Fitting a nanobody to a bacterial anti-sigma factor antagonist

A largely helical surface that mixes greasy side chains with charged and polar ones poses a double problem: a binder must cover the hydrocarbon without leaving polar groups stranded from both water and a partner. A bacterial anti-sigma factor antagonist presented such a surface to a nanobody. All structures and outcomes here were computed rather than measured, with binding changes reflecting how a prediction rated each variant's interface.

Target sequence: MAFNIESEIINNAAKLTLIGELDGGTAPLFKEKIEEVAQAEISKLVLMMDQLEYMSSAGLRILVFAKQKMGSGVEIFLVGTQEMVNDTIEQTGLHHSFHLVESYDFHS

Starting nanobody: EVQLVESGGGVVQPGGSLRLSCVASRITVNDNFMAWYRQTPGNQRDWLATIFNPDFQLYADSVKGRFTVSRDNAKNTVYLQMNSLRPEDTALYYCRDNDRGYWGQGTLVTVSS

Structure prediction before any mutation:
Amino acid sequence: MAFNIESEIINNAAKLTLIGELDGGTAPLFKEKIEEVAQAEISKLVLMMDQLEYMSSAGLRILVFAKQKMGSGVEIFLVGTQEMVNDTIEQTGLHHSFHLVESYDFHS
Amino acid sequence: EVQLVESGGGVVQPGGSLRLSCVASRITVNDNFMAWYRQTPGNQRDWLATIFNPDFQLYADSVKGRFTVSRDNAKNTVYLQMNSLRPEDTALYYCRDNDRGYWGQGTLVTVSS
């Protein structure tokens, strides 16, 4: 499956939907979307990852970039991470910096 | 072949300090996520700390505030500064290149009262 990423601002949250495989060739697209939404006044960054089938160390580096770019004033949610992707995140301890959840309610 | 060599382990009293070193070859520590783990007999290796870059490090709750991970790019070395050591910190300590999954041989730390 080809990688695709879409973004939308809903209230004070930036919703990014990640689909397919995130690797060294596609990580720049993810980074560009992070840079775009970082210009908005948001308090939450919500990554919809239930359709993300694979993430390499290049994708992990973009998650690190996102955490540092957004700063302490923005909470970052990883929604619906598949087992292999979740394992990749947890091996580094990076899951402690994010809210890993099964679902997210944009209207609360 | 990538090699990670830990050193700096030893015997120390509770409340003491040690600094562990991990010298890398065939990889650049600056280009990789480097981590420290520890293992007691009969248990899995426990994650302790990861250094992602000079401004971003994460720690397990059990060591937060007592241990500090850092690196020296000129020496291609990662450090674990361990302060306020406790008997439960006794373990074999490993350095790991999390990008490629390479492990060092380990260095033994014994904290005895």

Numbering runs sequentially along each chain, not by an antibody convention. Initially, the binder's Phe33, Phe52, Phe56 and Leu58 covered a patch formed by the target's Leu60, Val64 and Leu94. Binder Tyr37 and Thr50 hydrogen-bonded to the target backbone at Gln91 and Thr92, respectively, while binder Asp31 and Asp99 engaged target Arg61. Each round made substitutions in the incumbent, the best design so far.

Round 1 changed the binder's leucine 58 to asparagine, and the variant lost heavily to the incumbent on predicted affinity. Leu58, in CDR2, had rested against target Leu94. No reliable bound arrangement emerged for the variant, but a polar amide plausibly made a poor substitute for hydrocarbon beside that leucine.

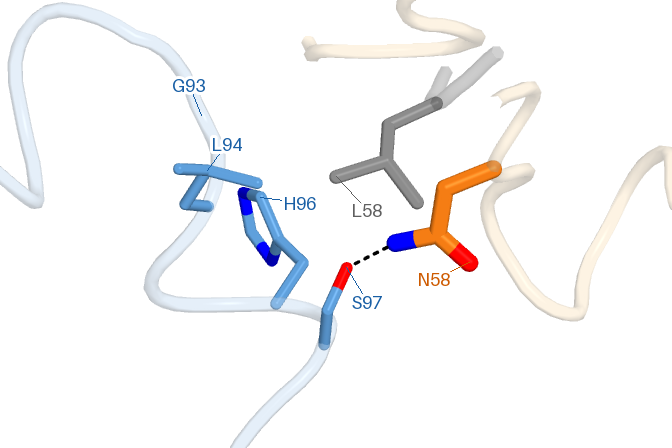
Leucine 58 to asparagine near target Gly93, Leu94, His96 and Ser97, with the old side chain gray, the new one orange and target residues blue. Here and below, any dashes link polar atoms that lie close in one sampled model; the text goes by what most predictions agree on, which may be fewer bonds.

In round 2, with phenylalanine 52 to alanine, the modelled interaction was strongly disfavoured. This CDR2 ring had spanned target Val64, Thr92 and Leu94. The new complex could not be placed with confidence, though a lone methyl group would presumably have left a hollow between those residues.

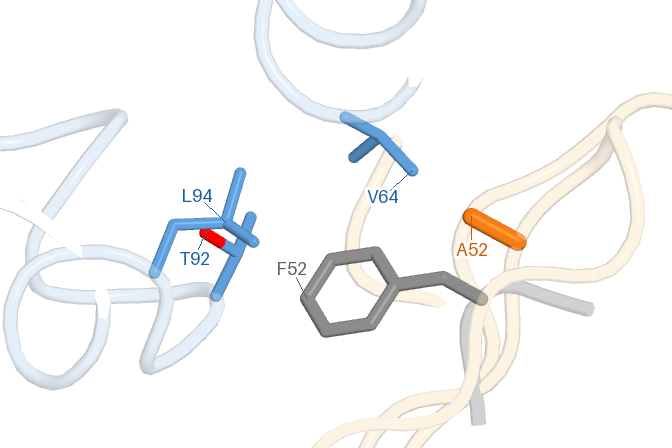
Phenylalanine 52 to alanine, with target Val64, Thr92 and Leu94.

Round 3 combined asparagine 30 to serine with asparagine 98 to isoleucine, pushing predicted binding upward. Position 30, in CDR1, made no lasting target contact in either form. Position 98, in CDR3, lay against target Thr92 before and after, and isoleucine may have suited the threonine's methyl group better. Neither substitution could be credited alone, and both were carried forward.

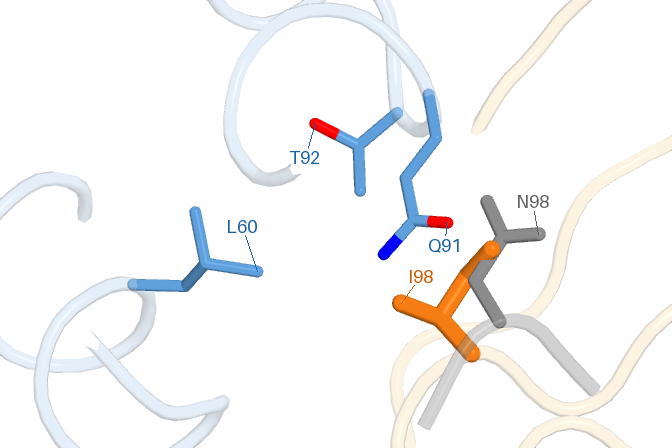
Asparagine 98 to isoleucine, with target Leu60, Gln91 and Thr92.

When round 4 paired leucine 58 to isoleucine with isoleucine 98 to lysine, predicted binding got much worse. The original side chains had touched target Leu94 and Thr92, respectively, and the variant gave no trustworthy complex. Altered branching at 58 or a partly buried charge at 98 could have been responsible.

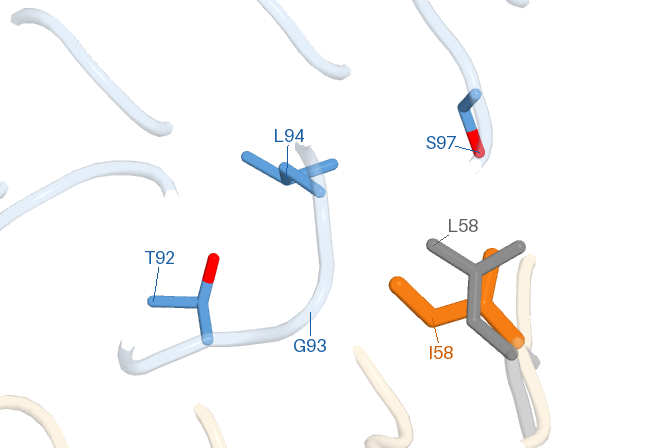
Leucine 58 to isoleucine, with target Thr92, Gly93, Leu94 and Ser97.

Making phenylalanine 33 to tryptophan together with leucine 58 to isoleucine in round 5 sent computed binding far down. Trp33, in CDR1, kept the phenylalanine's contacts with target Leu60, Arg61 and Val64 and added Thr92, while Ile58 touched Gly93 as well as Leu94. However, binder Trp47 lost a hydrogen bond to the Thr92 backbone, and binder Phe52 lost touch with that threonine. The new contacts seemed to displace existing ones, though the blame could not be divided.

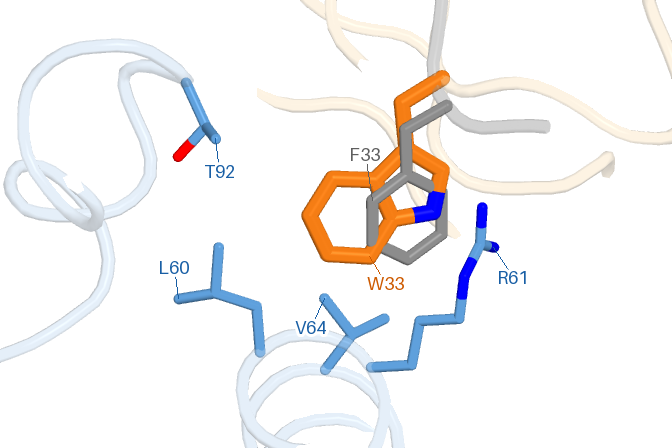
Phenylalanine 33 to tryptophan, with target Leu60, Arg61, Val64 and Thr92.

Round 6 tried threonine 50 to serine, which fell far behind the incumbent on predicted affinity. Serine preserved this CDR2 position's hydrogen bond to the target's Thr92 backbone, but binder Phe52 no longer reached Thr92. Removing a methyl group may have loosened the local fit in this design, although that hardly explained so large a drop.

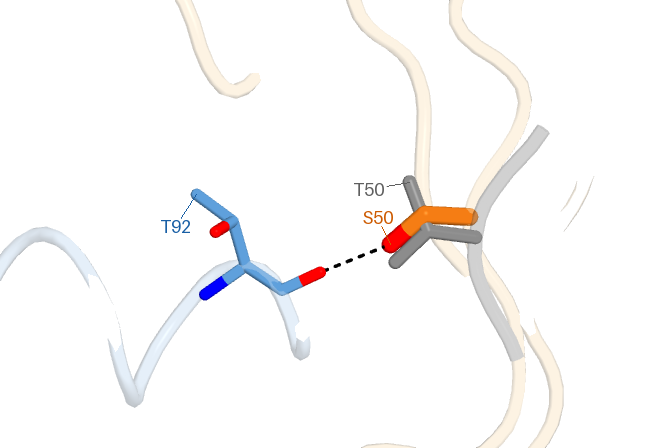
Threonine 50 to serine, with target Thr92.

In round 7, leucine 58 to asparagine was tried on the updated incumbent, and the expected interaction was strongly disfavoured. Asn58 hydrogen-bonded to target Ser97 and the Gly93 backbone, but gave up Leu94, and binder Phe52 parted from Thr92. Hydrogen bonds that merely replace those with water often gain little, and these apparently did not repay the lost packing.

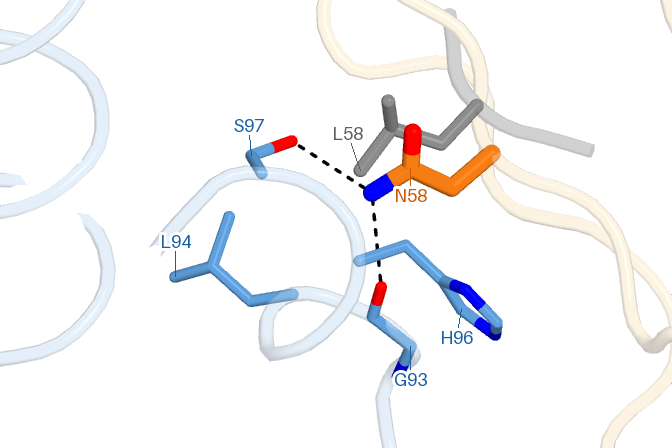
Leucine 58 to asparagine, with target Gly93, Leu94, His96 and Ser97.

Round 8 took phenylalanine 56 to tryptophan and drove modelled binding steeply downward. Both rings, at this CDR2 position, lay against target Val64, Lys67, Gln68 and Leu94. The larger one found no new partner, while binder Asn53 lost its hydrogen bond to Gln68 and binder Phe52 its contact with Thr92. The extra bulk probably nudged the loop out of place.

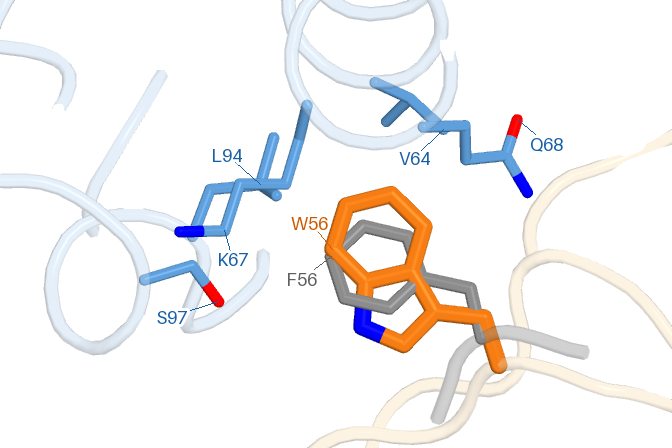
Phenylalanine 56 to tryptophan, with target Val64, Lys67, Gln68, Leu94 and Ser97.

As for phenylalanine 52 to valine in round 9, predicted binding became far worse. Valine retained target Val64 but reached neither Thr92 nor Leu94. Binder Phe33 picked up Thr92 and binder Ile98 picked up Gln91, yet the hydrogen bonds from binder Trp47 to Thr92 and binder Asn53 to Gln68 disappeared. Being hydrophobic was apparently insufficient without the ring's reach.

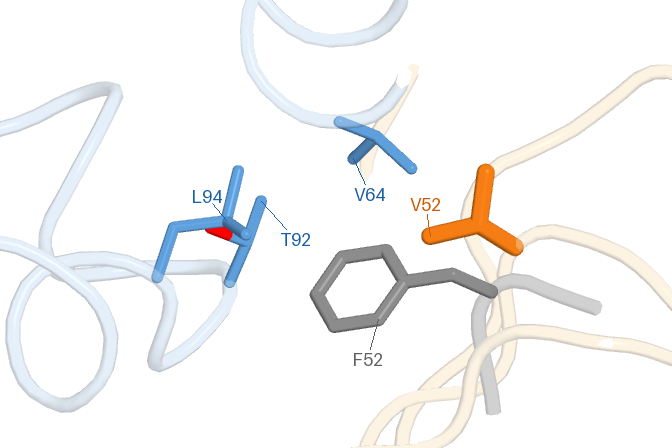
Phenylalanine 52 to valine, with target Val64, Thr92 and Leu94.

With threonine 50 to glutamine in round 10, computed binding went down sharply. Threonine had offered a short hydroxyl-bearing side chain to the target's Thr92 backbone. The variant yielded no dependable structure for the complex, so the idea that glutamine was too long for this space remained an inference.

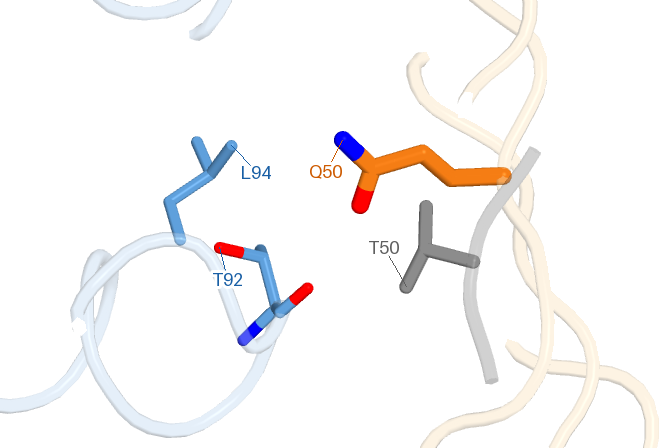
Threonine 50 to glutamine, with target Thr92 and Leu94.

Round 11 changed phenylalanine 52 to histidine, which lost to the incumbent by a wide margin on predicted affinity. How the variant would sit was uncertain. Histidine kept an aromatic ring, but a smaller, more polar one, probably ill suited to bridging target Val64, Thr92 and Leu94.

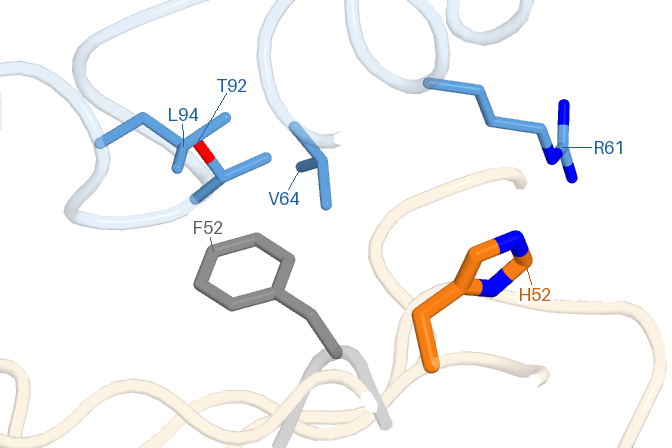
Phenylalanine 52 to histidine, with target Arg61, Val64, Thr92 and Leu94.

Under glutamine 57 to isoleucine in round 12, the modelled interaction was favoured. Neither residue touched the target consistently, so contacts did not explain the gain. A beta-branched side chain might have steadied CDR2 between the binder's Phe56 and Leu58. Ile57 joined the incumbent.

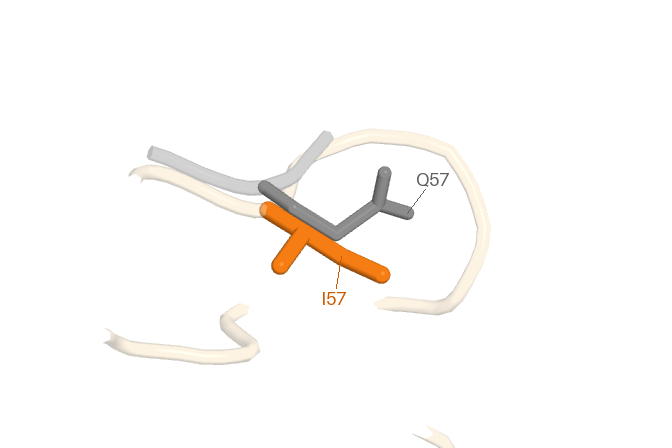
Glutamine 57 to isoleucine, with no target residue close enough to draw.

Round 13 combined serine 30 to asparagine with leucine 58 to asparagine, pushing predicted binding far downward. Position 30 still had no stable target contact. Asn58 left target Leu94 to lean on His96 and hydrogen-bond to Ser97. Binder Phe33 gained Leu94 and binder Phe56 gained Ser97, but Phe52 lost both Thr92 and Leu94, and binder Arg96 lost a hydrogen bond to target Gln91. Its earlier solo results made Asn58 the likelier cause.

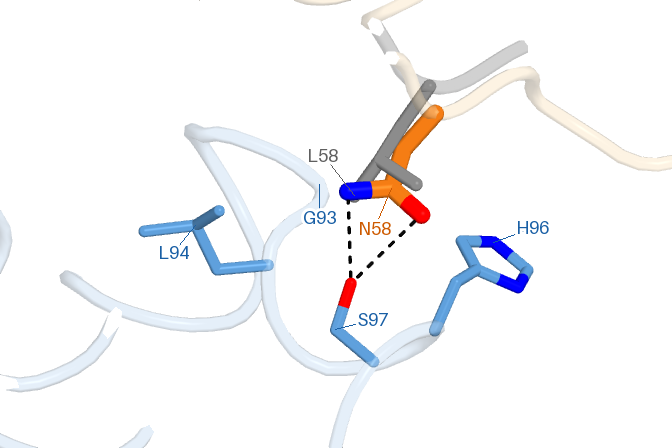
Leucine 58 to asparagine, with target Gly93, Leu94, His96 and Ser97.

When it came to valine 29 to isoleucine in round 14, predicted binding got better. This CDR1 position made no steady contact with the target before or after, leaving the improvement unexplained. The added carbon may have helped support the loop carrying the binder's Asp31 and Phe33. Ile29 was kept.

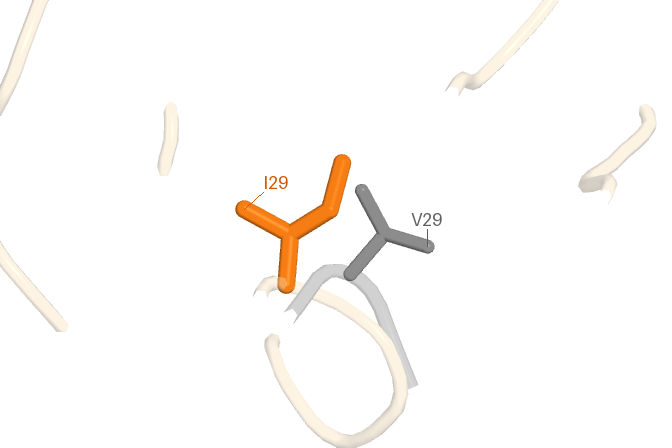
Valine 29 to isoleucine, with no target residue close enough to draw.

On making threonine 50 to serine again in round 15, computed binding stayed roughly put. Serine kept the hydrogen bond to the target's Thr92 backbone but lost threonine's packing against that residue. Meanwhile, binder Asp55 gained a hydrogen bond to target Gln68, and binder Asp99 gained a backbone hydrogen bond with Ser57 and packing against Arg61, perhaps compensating. The contrast with round 6 suggested that the methyl group's value depended on the surrounding design. Thr50 remained.

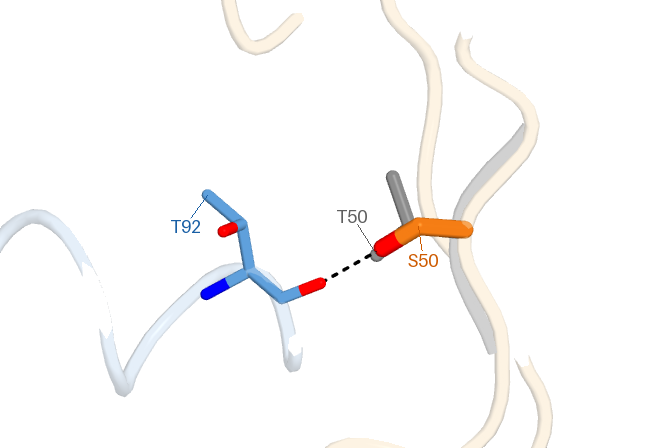
Threonine 50 to serine, with target Thr92.

Round 16 paired aspartate 31 to glutamate with aspartate 99 to phenylalanine, and the variant lost badly to the incumbent on predicted affinity. Glu31 preserved the backbone hydrogen bond with target Arg61. Phe99, in CDR3, settled against target Ser57 and Leu60, but could not form aspartate's salt bridge with Arg61. Losing that charge pairing was the more obvious explanation, although neither substitution was tested alone.

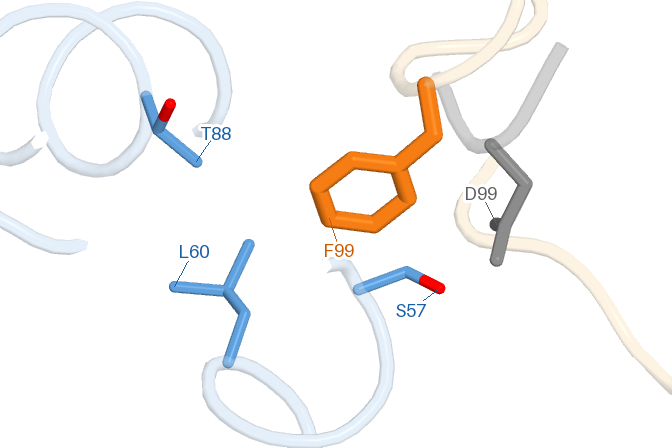
Aspartate 99 to phenylalanine, with the old binder laid onto the new pose and target Ser57, Leu60 and Thr88 drawn.

The best design overall came from round 14 and carried valine 29 to isoleucine, asparagine 30 to serine, glutamine 57 to isoleucine and asparagine 98 to isoleucine. Its predicted binding was far better than the starting nanobody's, and its interface was modelled with confidence.

Final nanobody: EVQLVESGGGVVQPGGSLRLSCVASRITISDNFMAWYRQTPGNQRDWLATIFNPDFILYADSVKGRFTVSRDNAKNTVYLQMNSLRPEDTALYYCRDIDRGYWGQGTLVTVSS

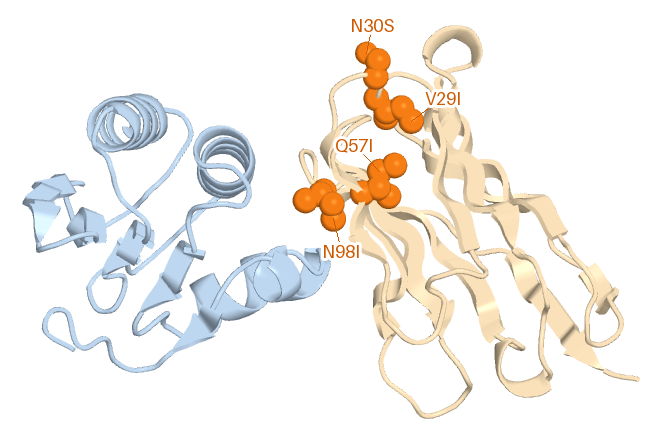
The whole final complex, with the target pale blue, the binder pale orange and side chains that differ from the start as orange spheres.

For this target, the predictions favoured closely fitted hydrophobic side chains over its Leu60, Val64 and Leu94: binder phenylalanines at 33, 52 and 56, and leucine at 58. Around target Gln91 and Thr92, the preferred design used Thr50, with its small hydroxyl-bearing side chain, alongside Ile98 and hydrogen bonds from Tyr37, Trp47 and Arg96. Binder Asn53 met target Gln68, and acidic Asp99 joined the backbone of Asp31 in holding target Arg61. Isoleucines at 29 and 57 were favoured despite making no steady target contact.

The predictions argued against shrinking or adding polarity at binder position 52, enlarging 56, putting asparagine at 58 and putting glutamine at 50. Tryptophan at 33, isoleucine at 58, lysine at 98, glutamate at 31 and phenylalanine at 99 were suspect only as members of losing pairs. A recurring warning sign was the binder's Phe52 slipping off target Thr92, even when new contacts appeared elsewhere.